# Recognition of aspartate 1-decarboxylase by a nanobody

Aspartate 1-decarboxylase is the enzyme that converts aspartate to β-alanine. Here a nanobody directed against it is altered one residue at a time, and each variant is compared with the running best. No experiment underlies the structures or outcomes that follow; all are computed.

Target sequence: MRLKILRAKLHQATVTHAALNYHGSLTIDPELMAAVGLHPYEAVTVGNAATGLRGETYVIPGVPGQGQIELNGAMARLGTVGDRLIIMAFADLEPQELPGFKPRVVILDQHNRILEVIDSPPIERAWVDQTPLVDSLGLPSH

Starting nanobody: QVQLQESGGGLVQAGGSLRLSCAASGNTSRLYLLGWYRQAPGKEREFVAAITRGGETYYADSVKGRFTISRDNAKNTVYLQMNSLKPEDTAVYYCASKVFGYWGQGTQVTVSS

Backbone model:
Amino acid sequence: MRLKILRAKLHQATVTHAALNYHGSLTIDPELMAAVGLHPYEAVTVGNAATGLRGETYVIPGVPGQGQIELNGAMARLGTVGDRLIIMAFADLEPQELPGFKPRVVILDQHNRILEVIDSPPIERAWVDQTPLVDSLGLPSH
Amino acid sequence: QVQLQESGGGLVQAGGSLRLSCAASGNTSRLYLLGWYRQAPGKEREFVAAITRGGETYYADSVKGRFTISRDNAKNTVYLQMNSLKPEDTAVYYCASKVFGYWGQGTQVTVSS
């Protein structure tokens, strides 16, 4: 039995470009990919915080330092420039791989710079030891 | 915080080589990628090369095949080997982590014809 567990999240990524006439993908600045451990061609789930729409695609690296979050092809139907996205990747883990596992999560500002790196507790401590969530403006929530 | 300090700039004739170093100090655990950017007089800063902690490399088209980026994680140091230098490579070179806004002070590279 394998469990699908959150592995990586870019929270509130701001769309920088959307182009319908392109191959379906999501372009991400490689520094952001490295921060959460995303690899080229890795599958991601994308949610648009403004509309509630979501889809699945794969990631491709952009140019480092450009802050790119680009919706390509059919993904361009998911949102427009300036929309804030939640980008997630999941791992399929056997129960014996759960001890010590923790997701890599960052919160982004409107320019796709990192506001906060979330120090998530490992799974066995997550029942009681939670990193505070931030709201849609990047502030801690209650 | 993080401090980034560049070294290795200087004057070199066209066709020559230089090796730049970027030493990182402070709270370096969050330096997932370090990059080199350059700014020529009257121009905007432009991307040159970057390397992740895992060793993945990125290059601007204008420097591919001439520049090589490398990293020594034990020393928290990134190197840029610049070969076959051209006068258009003349710029101040900065080491940076752009997503966190960390920048070095820059090192001047001047390539004479």

Residues are numbered sequentially along each chain, not by an antibody scheme. The site on the target comprises a helical stretch from Pro30 to Ala35, the segment from Pro61 to Gly67, and a neighbouring patch formed by Arg104, Ile114 and Val117.

In the starting model, the nanobody's CDR1 lies against the helix and Val117. CDR2 and the framework residues Tyr37 and Phe47 gather around the target's Pro64, with CDR2 also reaching the helix. CDR3 hydrogen-bonds to the target's Glu31 and to the backbone of Gly65 and Ile114.

## 1. V99T in CDR3

The change V99T makes predicted affinity far lower. The nanobody's Val99 packs against the target's Glu31, Leu32 and Ile114, while its backbone hydrogen-bonds to Glu31 and to the main chain of Ile114. With threonine, the complex cannot be modelled with confidence. Threonine has nearly the shape of valine but carries a hydroxyl in place of a methyl, so the likely cost is that of burying a polar group among nonpolar neighbours.

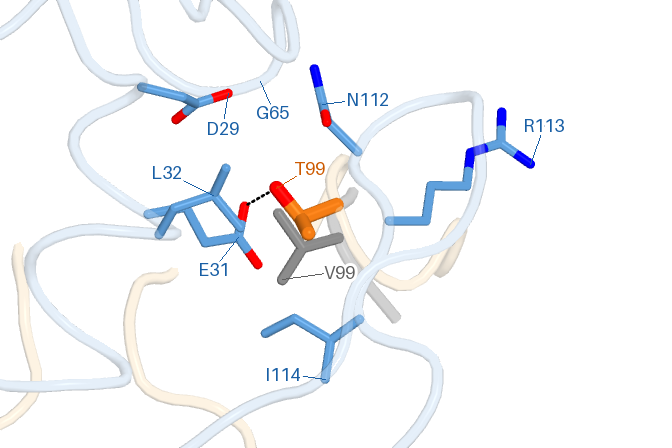
V99T among the target's Glu31, Leu32 and Ile114, with the old side chain in gray, the new one in orange and target residues in blue. The close-ups each come from a single predicted structure, whose polar contacts are dashed; the text counts only contacts that most of the models share.

## 2. R30G in CDR1

With R30G, predicted affinity is again much lower. The nanobody's Arg30 rests on the target's Val117, and the glycine variant has no reliable placement. Glycine removes both the charge and the hydrocarbon stem with which arginine can cover a nonpolar residue. It also makes the backbone more flexible, and any of these effects could contribute.

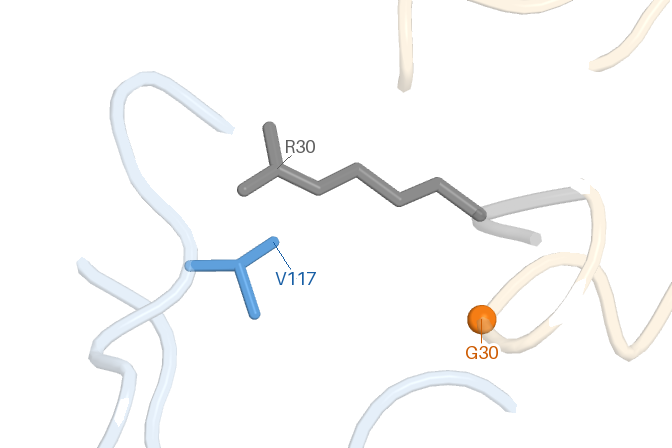
R30G beside the target's Val117.

## 3. R30H in CDR1

Predicted affinity is lower for R30H. Histidine still lies against the target's Val117, so touching that residue is evidently not enough. Elsewhere, the nanobody's Tyr32 gains contact with the target's Arg104, but Val99 loses its backbone hydrogen bond to Glu31. A short, mostly neutral ring may seat the nanobody differently from a long, charged chain, at the expense of CDR3.

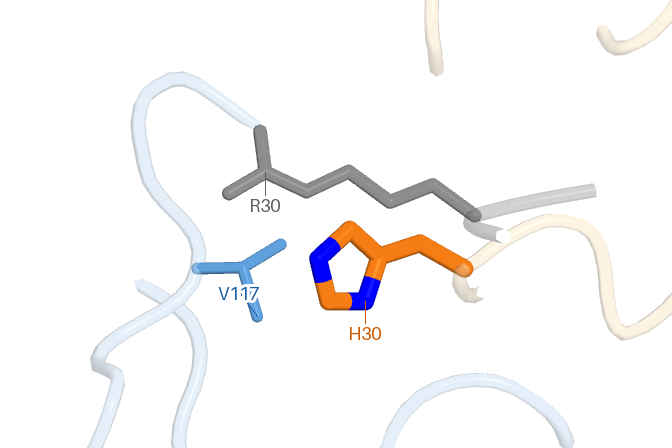
R30H next to Val117 of the target.

## 4. T52Y in CDR2

T52Y gives a far lower predicted affinity. The nanobody's small Thr52 sits against Ala34 on the target helix, whereas the tyrosine variant yields no trustworthy arrangement of the two proteins. Contact with an alanine implies a close approach to the helix, which probably leaves too little room for an aromatic ring.

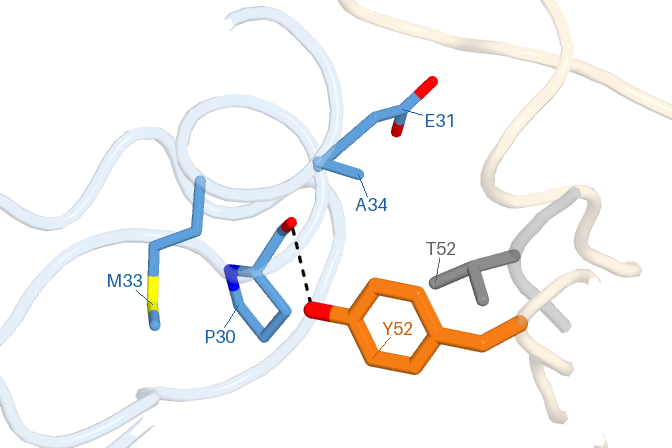
T52Y near the target's Pro30, Glu31, Met33 and Ala34.

## 5. F100M in CDR3

For F100M, predicted affinity is higher. The nanobody's Phe100 touches both Ile114 and Val117 of the target, and methionine keeps only the contact with Ile114. The contacts alone therefore do not explain the gain, though a flexible nonpolar chain may settle against Ile114 more easily than a rigid ring. This variant becomes the running best, and Met100 is carried forward.

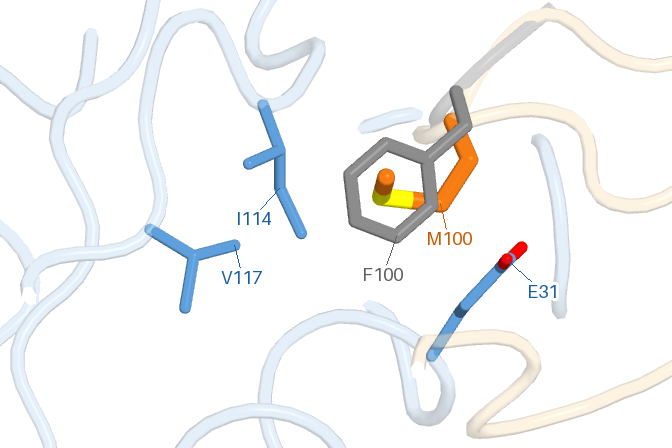
F100M with the target's Glu31, Ile114 and Val117.

## 6. Y32K in CDR1

Y32K leaves predicted affinity far lower than that of the running best. The nanobody's Tyr32 covers Ala34 and Ala35 of the target helix, and with lysine no dependable model of the complex emerges. The change trades a broad ring for a narrow, positively charged chain near the target's Arg104. Poorer packing and repulsion are both plausible costs in this version of the nanobody.

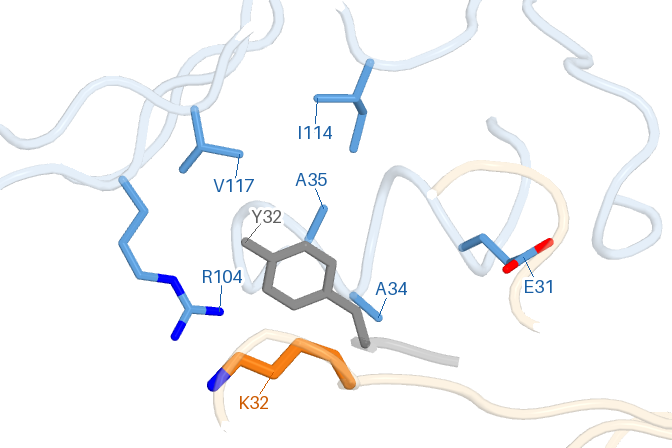
Y32K near the target's Ala34, Ala35 and Arg104.

## 7. R30N in CDR1

The R30N variant has lower predicted affinity. Where the nanobody's arginine lies against the target's Val117, asparagine only grazes it. A short, neutral amide offers little hydrocarbon surface and no charge. Together with glycine and histidine, it suggests that this position needs reach, a positive charge or both.

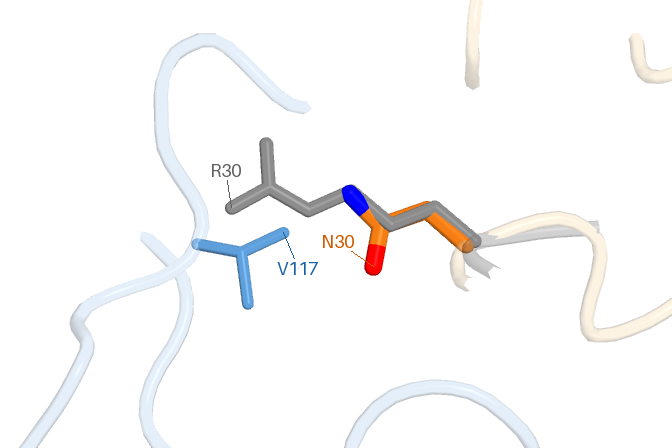
R30N alongside the target's Val117.

## 8. R30K in CDR1

With R30K, predicted affinity is higher. Lysine packs against the target's Val117 as arginine does, and it preserves the long stem and positive charge that the other replacements lack. The contacts do not reveal why it surpasses arginine, although its smaller end group may be easier to accommodate. The running best now carries both F100M and R30K.

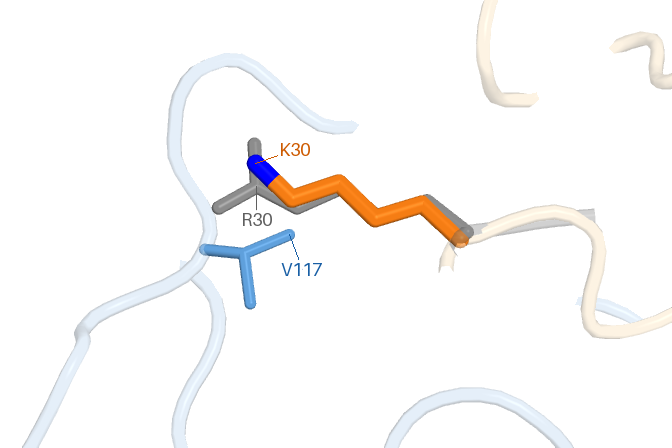
R30K and the target's Val117.

## 9. Y32K in CDR1

Made in the presence of Lys30, Y32K again gives much lower predicted affinity. The nanobody's tyrosine ring is withdrawn from the target's Ala34 and Ala35, and the docking once more becomes too uncertain to interpret. The change at position 30 has evidently not made this substitution tolerable.

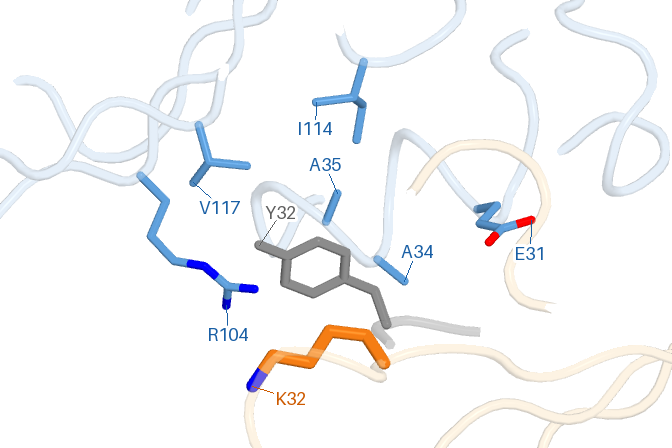
Y32K in the setting of the target's Glu31, Ala34, Ala35 and Arg104.

## 10. Y32R in CDR1

Predicted affinity is far lower with Y32R. Arginine keeps the contacts with the target's Ala34 and Ala35 and also reaches Arg104, which brings like charges close together. Meanwhile the nanobody's Tyr37 loses contact with the target's Gly65, and Thr52 with Ala34. Repulsion may be unsettling the wider interface, so the added contact is not necessarily an asset.

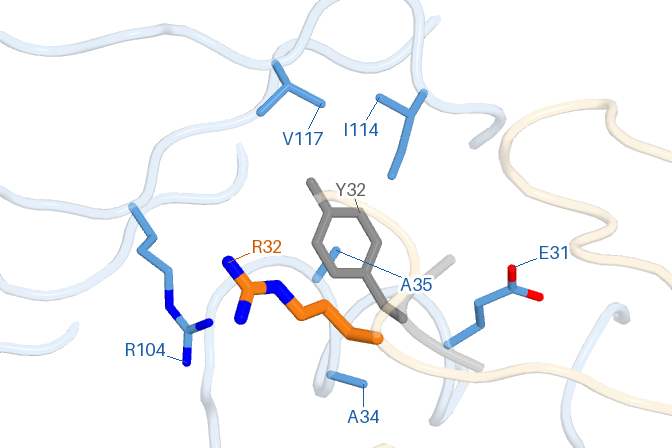
Y32R with Ala34, Ala35 and Arg104 of the target.

## 11. L33N in CDR1

L33N results in much lower predicted affinity. In the running best, the nanobody's Leu33 bridges two parts of the site, touching the target's Pro30 and Glu31 on one side and Pro64 on the other. The asparagine variant cannot be placed reliably. Proline rings offer nonpolar surface and no backbone NH, so an amide between them would probably shed water without finding compensating hydrogen bonds.

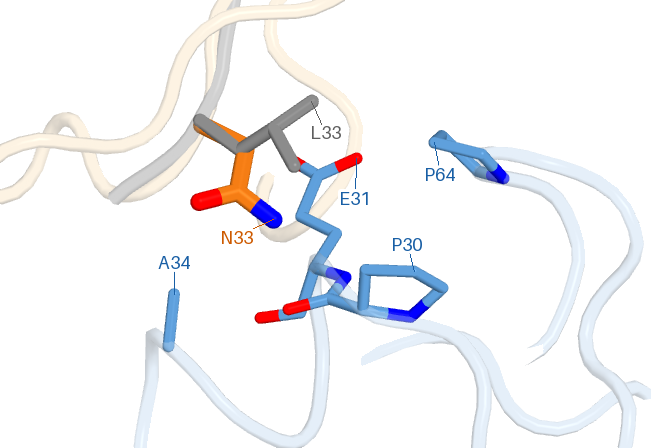
L33N, with the variant laid onto the earlier design's pose, near the target's Pro30, Glu31, Ala34 and Pro64.

## 12. Y58W in CDR2

For Y58W, predicted affinity is lower. The nanobody's Tyr58 lies against the target's Pro30, Pro61 and Pro64, a common pairing of an aromatic face with proline rings. Tryptophan keeps Pro30 and Pro64 but misses Pro61. The contacts of the nanobody's Tyr37 with Gly65 and Thr52 with Ala34 also disappear, suggesting that the larger ring fits less well and shifts its neighbours.

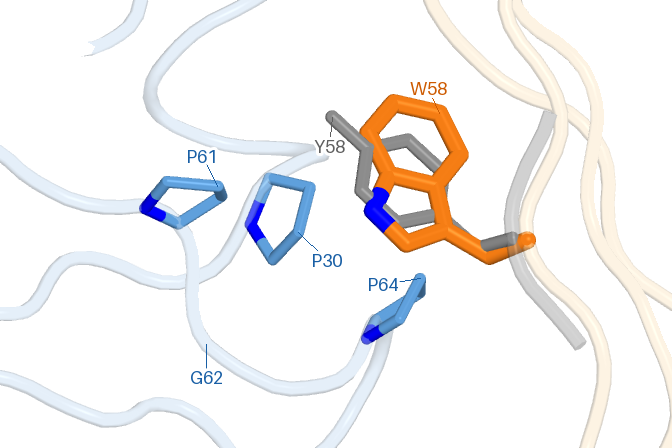
Y58W among the target's Pro30, Pro61 and Pro64.

## 13. V99L in CDR3

V99L gives higher predicted affinity. Like valine, leucine packs against the target's Glu31 and Leu32 and makes backbone hydrogen bonds to Glu31 and Ile114. It gives up packing on Ile114 but extends to Asp29, Gly65 and Gly67, while the nanobody's Tyr37 loses its contact with Gly65.

The longer nonpolar side chain appears to fill the space between the helix and the glycine-rich loop more completely. Taken with the threonine result, this points to a recess that favours hydrocarbon. V99L joins F100M and R30K in the running best.

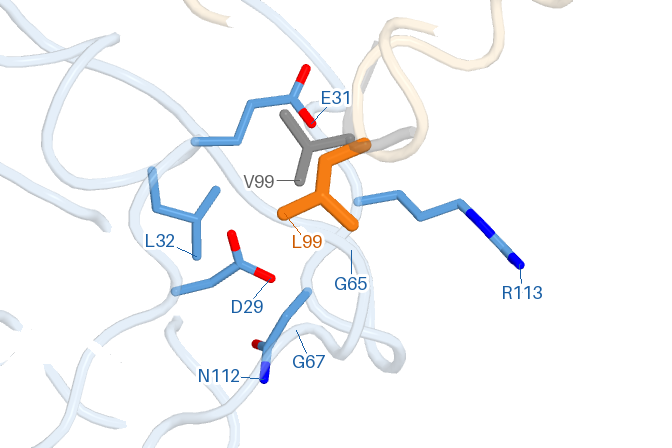
V99L amid the target's Asp29, Glu31, Leu32, Gly65 and Gly67.

## 14. Y58R in CDR2

The change Y58R brings lower predicted affinity. Arginine forms a hydrogen bond to the backbone of the target's Gly62 and still touches Pro64, but abandons Pro30 and Pro61. The nanobody's Thr52 also leaves the target's Ala34. The new bond apparently does not repay the lost packing. Tryptophan and arginine both miss Pro61, which supports the view that tyrosine has the shape for this proline cluster.

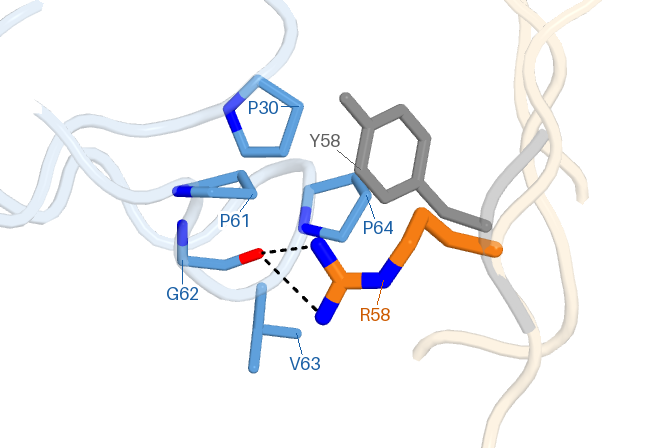
Y58R with the target's Pro30, Pro61, Gly62 and Pro64.

## 15. L33F in CDR1

Predicted affinity is essentially unchanged by L33F. Phenylalanine retains leucine's contacts with the target's Pro30, Glu31 and Pro64 and adds Ala34. Elsewhere, the nanobody's Lys30 gains a hydrogen bond to the backbone of Val117, Tyr32 reaches Arg104, and Leu99 packs on Ile114.

On the other side of the interface, the nanobody's Tyr37 loses its hydrogen bond to the backbone of the target's Pro64, Phe47 leaves Val63, and Ala50 leaves Pro64. Gains and losses seem to cancel. Set against asparagine, the result suggests that nonpolar character matters more here than exact size. The running best keeps Leu33.

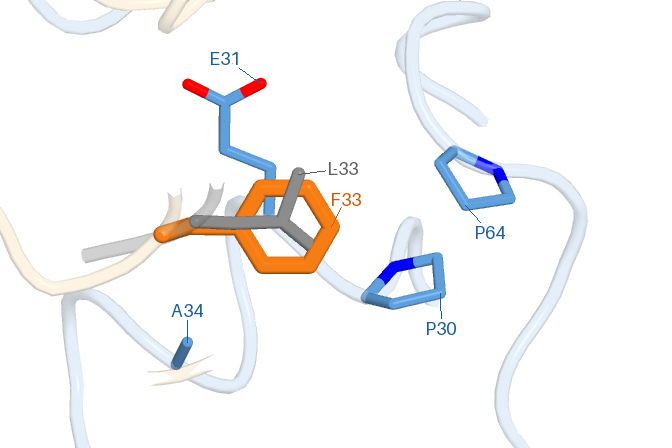
L33F between the target's Pro30, Glu31, Ala34 and Pro64.

## 16. Y32K in CDR1

Made alongside Leu99, Y32K leaves predicted affinity about the same. The nanobody's Tyr32 now touches the target's Val117 as well as Ala34 and Ala35. Lysine keeps the alanine contacts, loses Val117 and brings its charge near Arg104. The nanobody's Met100 picks up Val117, while Leu33 loses contact with Pro64 and Thr52 with Ala34.

Only V99L distinguishes this background from that of variant 9, where the same change is very costly. A better-anchored CDR3 may allow the interface to absorb it, although the contacts do not establish this. The effect of a substitution can thus depend on residues in another loop. Tyr32 stays in the running best.

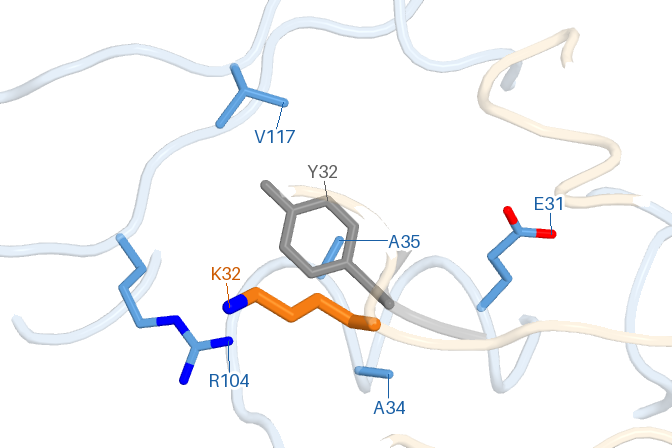
Y32K near the target's Ala34, Ala35, Arg104 and Val117.

## The resulting design

The best design overall is variant 13, which combines R30K, V99L and F100M. Its predicted affinity is far higher than that of the starting nanobody, and its interface is modelled with confidence.

Final nanobody: QVQLQESGGGLVQAGGSLRLSCAASGNTSKLYLLGWYRQAPGKEREFVAAITRGGETYYADSVKGRFTISRDNAKNTVYLQMNSLKPEDTAVYYCASKLMGYWGQGTQVTVSS

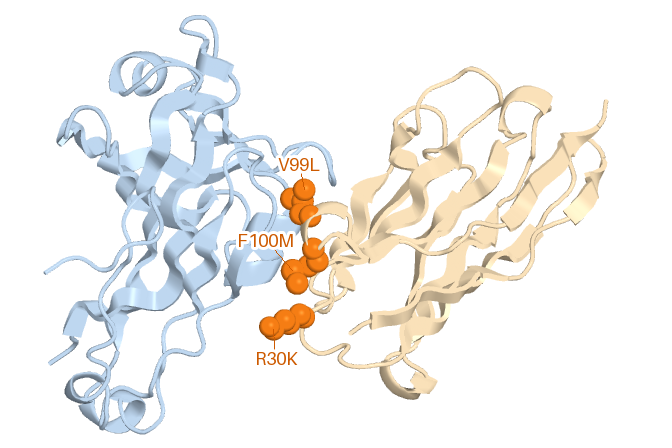
The whole final complex, with the target in pale blue, the nanobody in pale orange and the side chains that differ from the start as orange spheres.

## What the target asks of a binder

The predictions favour nonpolar side chains fitted around a conserved set of hydrogen bonds. In CDR3, nanobody residues 97 to 99 bond to the target's Glu31 and to the backbone of Gly65 and Ile114. Position 99 does best with leucine, reaching from Leu32 to the glycine-rich loop, and position 100 prefers methionine to phenylalanine against Ile114.

The target's prolines are best met by leucine or phenylalanine at nanobody position 33 and tyrosine at 58. Tyr37, Phe47 and Ala50 complete the surface around the target's Pro64, though they are not varied here. Along the helix, the predictions favour small threonine at position 52 and tyrosine at 32. Position 30 calls for a long, positively charged chain against the target's Val117, preferably lysine.

The changes to avoid are polar groups at nanobody positions 33 and 99, a bulky ring at 52, shorter residues at 30, and tryptophan or arginine at 58. A positive charge at 32, close to the target's Arg104, is at best neutral for predicted affinity, and it is tolerated only as lysine with Leu99 in place.